Side-chain changes in a minibinder against an iron-sulfur cluster assembly accessory protein

The target is an iron-sulfur cluster assembly accessory protein from Cytophagales.

Target sequence: MFENLHPVTISARAAEEIQKTMKTKNIPAGYGLRVGVKGGGCGGVSLLIGFDKPKNSDLIYTISDIPVLVDKKHTLYVMGKEVDYYEGEDANGFVFVEPINQIPKEPV

Starting binder sequence: SEIAEEIAKKLGLKPVKTKVEQIEEDRFEVTLIVKNTKRNRRLIEKRAKRSIEVFKAGNKRYFMFIGPEIKEGKDYIEVTFIVVRLPQ

A model of the two together, with the target as the first chain:
Amino acid sequence: MFENLHPVTISARAAEEIQKTMKTKNIPAGYGLRVGVKGGGCGGVSLLIGFDKPKNSDLIYTISDIPVLVDKKHTLYVMGKEVDYYEGEDANGFVFVEPINQIPKEPV
Amino acid sequence: SEIAEEIAKKLGLKPVKTKVEQIEEDRFEVTLIVKNTKRNRRLIEKRAKRSIEVFKAGNKRYFMFIGPEIKEGKDYIEVTFIVVRLPQ
């Protein structure tokens, strides 16, 4: 009974930058944007993003023509996050933000 | 190794020690150990945490993920990246 399960979203601003990066950095065909975690247990995980090949354990869906890859075991850690693009005086870059309807995830 | 040296160069860091561990066929954990200085903390914040980087080391291309693991000690900071080797 799942209708378009999208654990992670991408802002329009970030999508433009991701599309540009995939083209200008020659990311190979068949790669997508992986959103995942590194570290362990409560209190210790870090959010990761990068380009990667699909794996059999991935949830795969498309946002703005970008294939998004989320390993099923990471879903609860990344649920409700949005990939955005920050522009500041000192630095620009991708960031994670929490949309309005944050879903409770790992109680600590 | 050439991977760790290229990452350090792109970030403007001069590590006192580096470690590279292959965790899968085309996937590596790369650790840079740097002195805990205000300059290095700022470089880590501005560069290591923000950019998606594609770089060459030797005759191969690599992709560096955003979101390195950072372990800050009194005298040193360990910054660990996930790095994927890309096809030609």

All structures and binding changes described here are computed predictions, not experimental observations.

Trial 1 makes I52A and G67Q in the starting binder, the first baseline. Binder loop residue I52 rests against target F94, while G67, in another loop, grazes target S46, L47 and L48. The result is a predicted loss. A52 still meets F94, and Q67 reaches target L47 and F96. Either the smaller hydrophobic surface at 52 or the removal of glycine could be responsible.

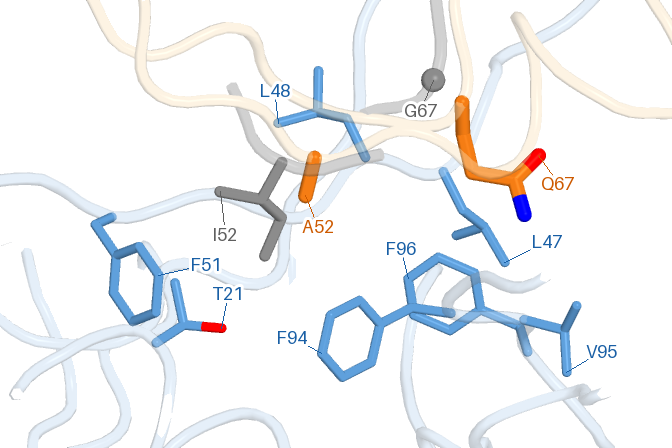
G67Q and I52A near target L47, F94 and F96, with old side chains gray, new ones orange and target residues blue. Here and below, any dashes link polar atoms that lie close in one sampled model; some don't hold up in repeat predictions, and the text doesn't count them.

Trial 2 changes the same lightly contacting glycine alone, with G67L. This too brings a predicted loss, although leucine lies against target L47 and F96. The loop may need the backbone freedom of glycine more than it needs added packing.

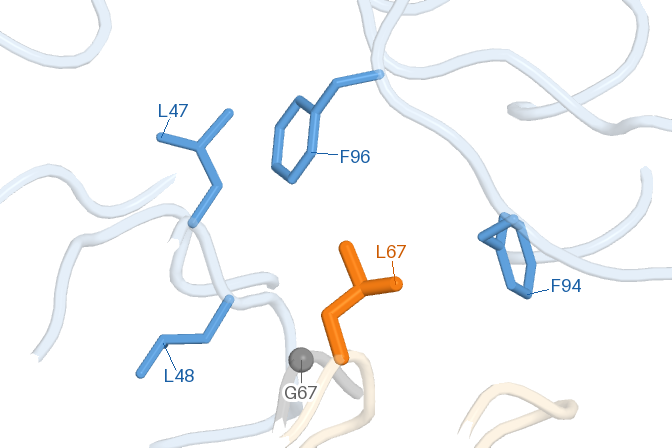
G67L beside target L47, L48, F94 and F96.

Trial 3 combines R61N and I66Y. From binder strand 4, R61 hydrogen-bonds to the backbone of target K25 and N26. Binder loop residue I66 pairs its backbone with target I49 and touches target F94. The pair gives a predicted loss. Y66 keeps those contacts, extends its packing and bonds to the F94 backbone, but N61 has no lasting partner. Asparagine is probably too short to replace arginine, though tyrosine's bulk may also cost something.

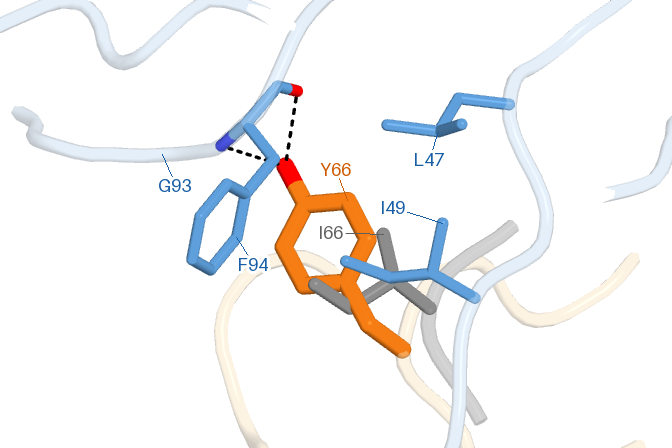
I66Y with target L47, I49, G93 and F94.

Trial 4 makes R85L in binder strand 6, where arginine only brushes target Y31. Predicted binding is essentially unchanged, and the baseline stays. Leucine is just as marginal, suggesting that the charge here matters little.

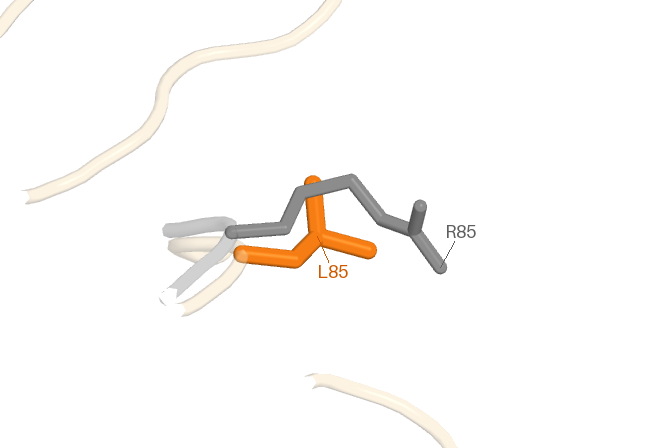
R85L, with no target residue near enough to be drawn.

Trial 5 makes F63N and M64H in binder strand 4. F63 lies on target G50 and F51, while M64 has no persistent contact. A predicted loss follows. N63 touches F51 and bonds to its backbone, and H64 hardly reaches the target. Nearby, binder V54 leaves target K25 and binder R61 loses its hydrogen bonds, which may outweigh the new contacts.

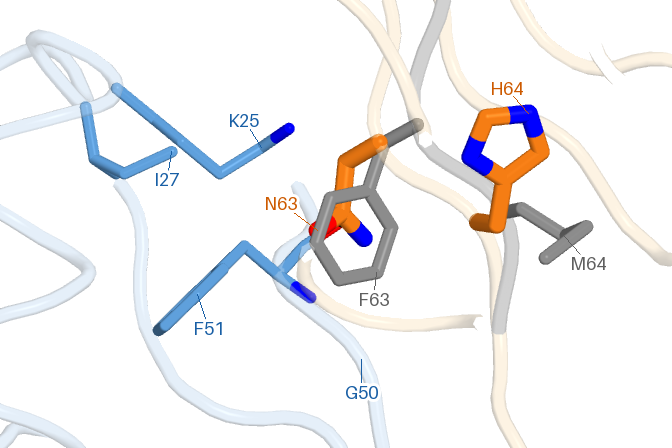
F63N and M64H near target K25, I27, G50 and F51.

Trial 6 pairs R50L with I66A. R50, in binder helix 2, leans on target A91; binder I66 bonds to target I49 and touches F94. The outcome is a predicted gain, and both changes enter the baseline. L50 sits against target G93 and forms a backbone hydrogen bond with F94. A66 gives up its F94 contact but keeps the I49 bond, which requires no particular side chain. Together the changes may let the helix settle closer to the target strand.

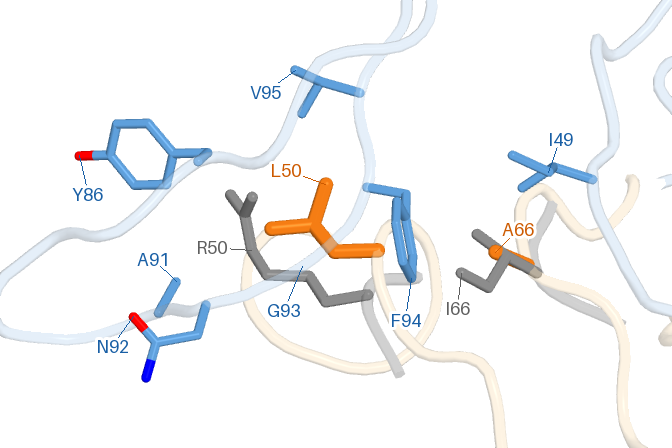
R50L and I66A with target I49, A91, G93 and F94.

Trial 7 tries G67F at the binder glycine that skims target S46 to L48. Against the new baseline, it is a predicted loss. The ring contacts target I49, F94, V95 and F96, while a salt bridge between binder R42 and target D90 disappears. Polar, aliphatic and aromatic replacements have now all accompanied losses, which points to a need for glycine's small size or flexibility.

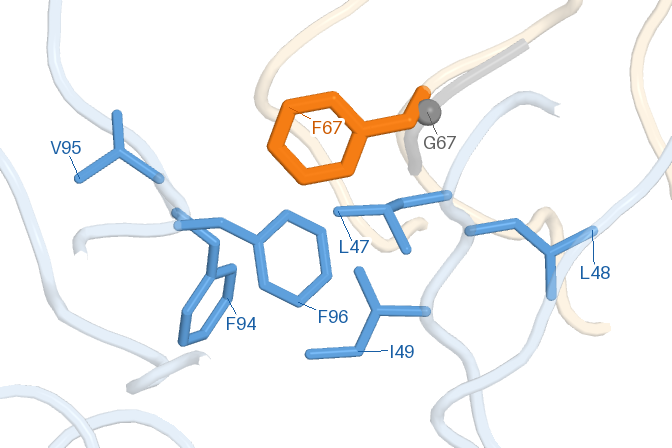
G67F among target I49, F94, V95 and F96.

Trial 8 makes R27I and R61Q. In binder strand 2, R27 forms a salt bridge with target D52 while lying near the like-charged target K55; binder R61 bonds to the backbone of target K25 and N26. The predicted loss is large. The variant cannot be placed reliably on the target, so its contacts are unknown. Removing both arginines plausibly takes away polar anchors that orient the binder.

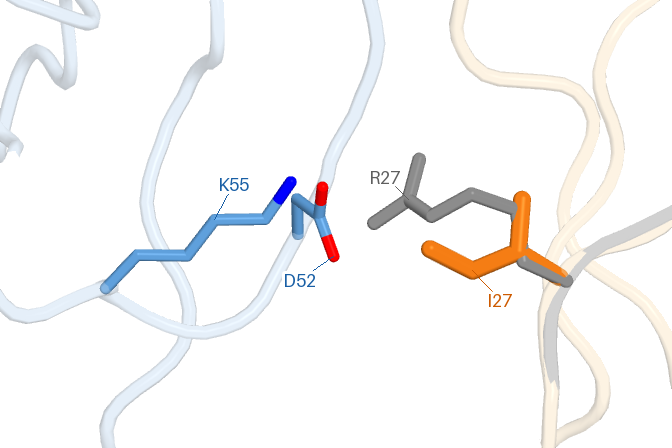
R27I near target D52 and K55, with the variant laid onto the earlier design's pose.

Trial 9 shortens two binder leucines with L50V and L86V. L50 meets target G93 and F94, and loop residue L86 rests on target Y31. A predicted gain makes this the baseline. V50 retains the backbone bond and adds packing against F94, while V86 only skirts target P28 and Y31. Binder I52 now reaches target F51, and binder F63 shifts toward target I27 and P28. Less bulk may allow the neighboring surfaces to fit better.

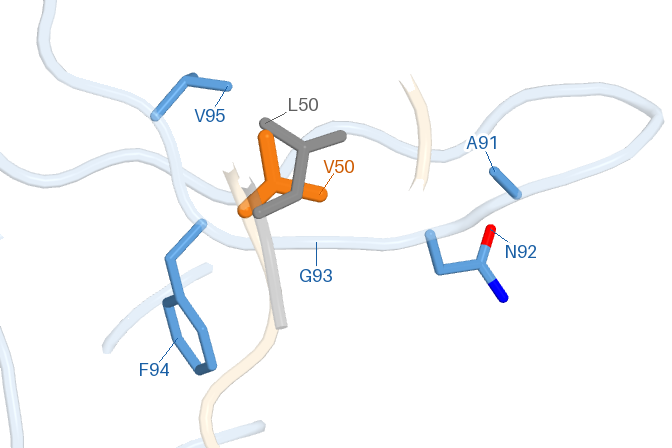
L50V beside target A91, G93, F94 and V95.

Trial 10 combines A66I and I82D. Binder A66 holds the backbone bond to target I49, and I82, in binder strand 6, lies against target K38. A large predicted loss results. Yet I66 regains target F94, and D82 adds a salt bridge with K38, so the contacts do not explain it. Stripping water from aspartate may cost more than the bridge returns, or isoleucine may crowd position 66.

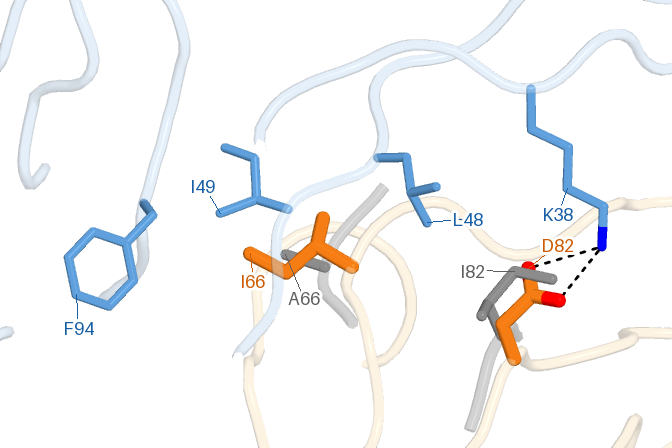
A66I and I82D with target K38, L48, I49 and F94.

Trial 11 makes V86L, restoring leucine where the binder's valine lightly touches target P28 and Y31. This single reversal causes a large predicted loss. L86 presses on Y31 again, while binder I52 parts from target I49 and F51. The longer side chain may prop the binder away from its better fit. This suggests that V86 drives the gain in trial 9.

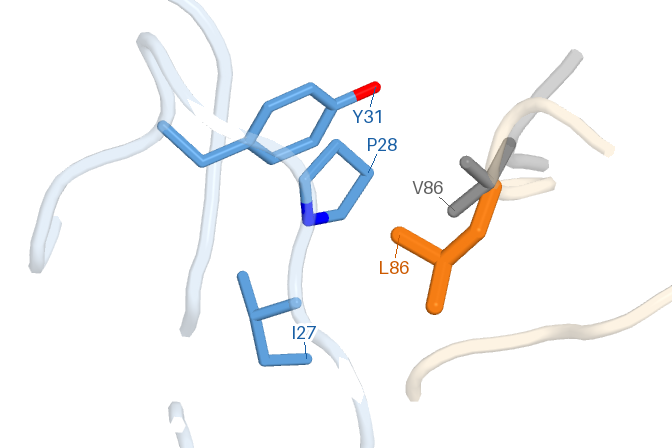
V86L near target I27, P28 and Y31.

Trial 12 makes F63V, replacing a binder ring that spans target I27, P28, Y31 and F51. The change yields a predicted gain and is carried forward. Valine keeps only F51, but binder F65 now meets F51 too, binder P87 reaches target P28, and binder D26 forms a salt bridge with target K53. A compact, beta-branched residue suits a strand and probably leaves its neighbors room to approach. Unlike the asparagine of trial 5, it also keeps the site nonpolar.

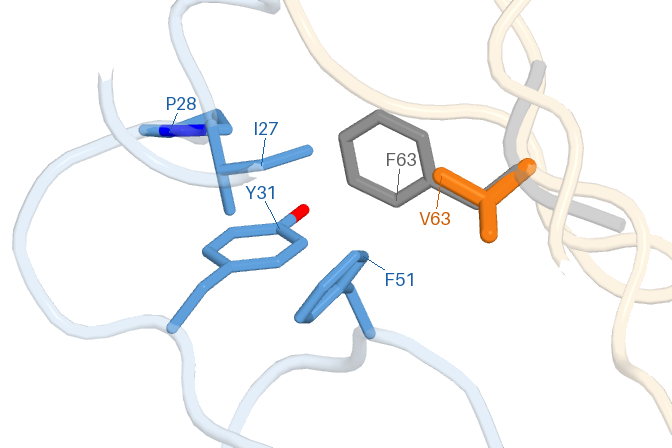
F63V with target I27, P28, Y31 and F51.

Trial 13 tests F65W in the binder loop, where phenylalanine covers target R34 and the stretch from L48 to D52. There is no clear predicted change, so F65 stays. Tryptophan covers much the same surface and trades packing on target F51 for a hydrogen bond to its backbone, while binder D26 loses its salt bridge. These effects may roughly cancel.

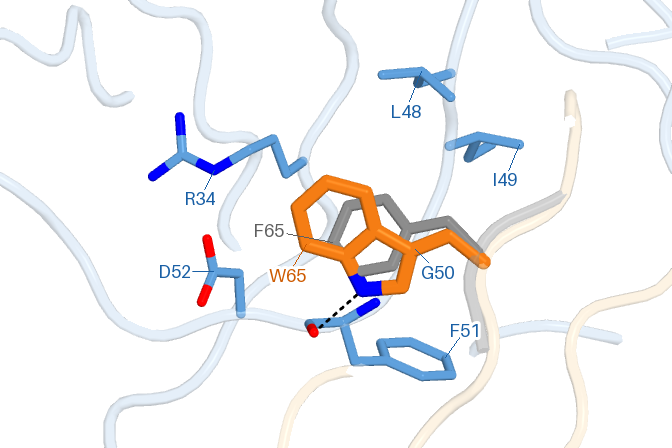
F65W against target R34 and L48 through D52.

Trial 14 makes R61F and P68N. Binder R61 bonds to target K25 and N26, and binder loop residue P68 makes glancing contact with target S46 and V108. The variant shows a predicted loss. N68 gains a hydrogen bond with S46, but F61 finds no stable contact. A phenyl ring cannot donate arginine's hydrogen bonds, a likely cause, although removing proline may also loosen the loop.

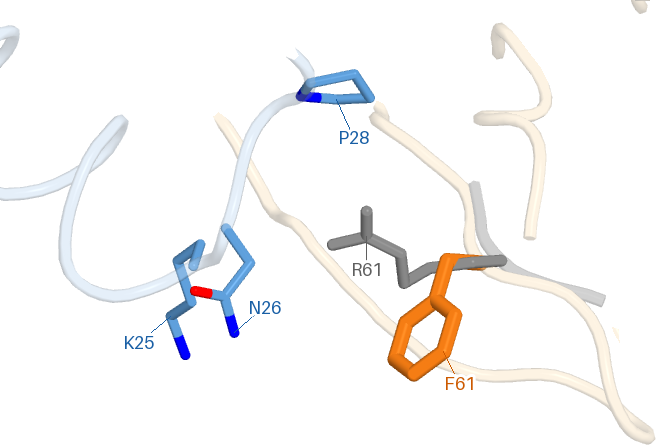
R61F near target K25, N26 and P28.

Trial 15 joins R27K to F65E. Binder R27 pairs with target D52, and binder F65 spreads over target R34 and L48 to D52. Together they produce a large predicted loss. K27 preserves the salt bridge, whereas E65 covers less surface and brings a negative charge close to D52. Lost packing and repulsion make glutamate the likelier cause, though it is not tested alone.

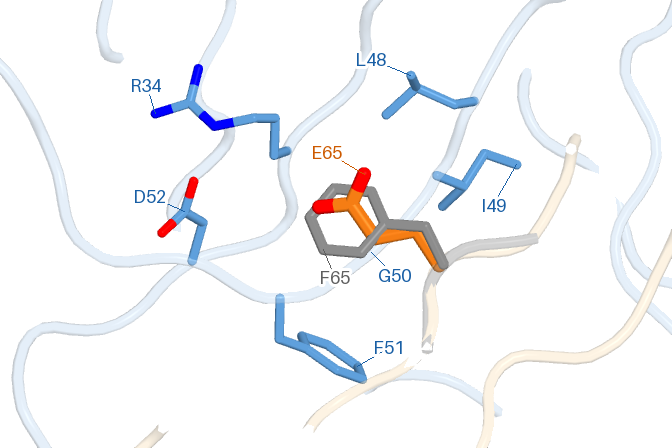
F65E beside target R34, I49, F51 and D52.

Trial 16 makes V54W and R61D. V54, in binder strand 3, touches target K25, whose backbone, with that of N26, accepts bonds from binder R61. The predicted loss is again large. W54 spreads across target T21, K25, I27 and F51, but binder V63 loses F51, and D61 holds nothing steadily. Tryptophan may displace its neighbor, and aspartate is a poor partner for backbone carbonyls.

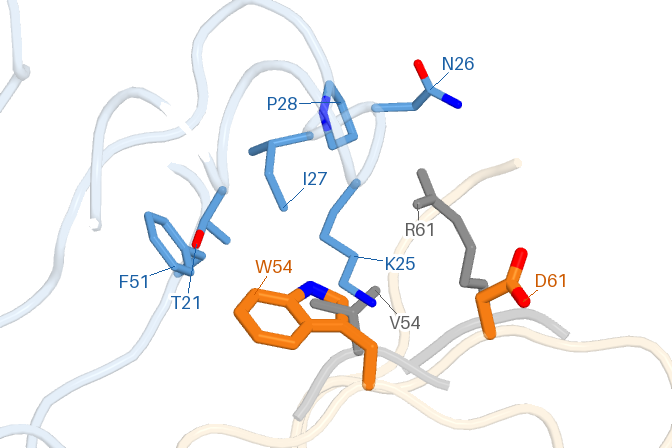
V54W and R61D among target T21, K25, N26, I27 and F51.

The best design is that of trial 12, which carries R50V, F63V, I66A and L86V and shows a large predicted gain over the start.

Final binder sequence: SEIAEEIAKKLGLKPVKTKVEQIEEDRFEVTLIVKNTKRNRRLIEKRAKVSIEVFKAGNKRYVMFAGPEIKEGKDYIEVTFIVVRVPQ

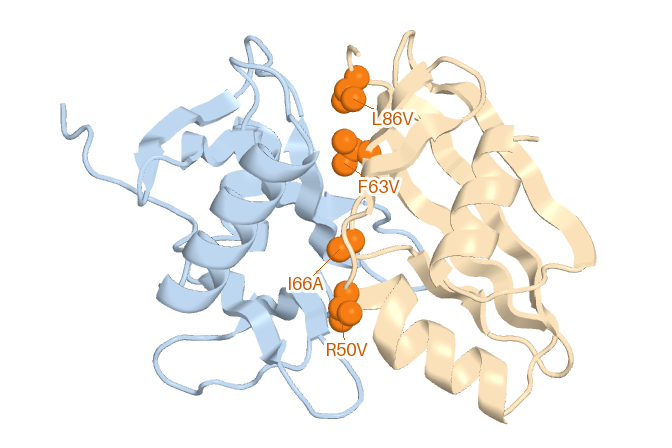
The final complex, with the target pale blue, the binder pale orange and side chains that differ from the start as orange spheres.

The predictions favor a binder that lies close along the target's strands. In the confidently modelled final interface, backbone hydrogen bonds join binder V50 to target F94, binder A66 to target I49, and binder G67 to V108 at the target's end. Compact nonpolar residues at binder positions 50, 63, 66 and 86 suit this fit, with the most direct evidence for valine at 63 and 86, and position 67 is best left as glycine. Broader hydrophobic contact comes from binder I52 and from an aromatic ring at 65, either phenylalanine or tryptophan.

Around that center, the predictions favor keeping binder R61 for the backbone of target K25 and N26, a positive residue at 27 for target D52, and isoleucine at 82 against target K38, which also pairs with binder E29. The preferences at 61, 27 and 82 rest on paired changes and are less certain. Designs with acidic residues at 61, 65 or 82 show large predicted losses, and added bulk at 67 or 86 is disfavored even when it touches more of the target.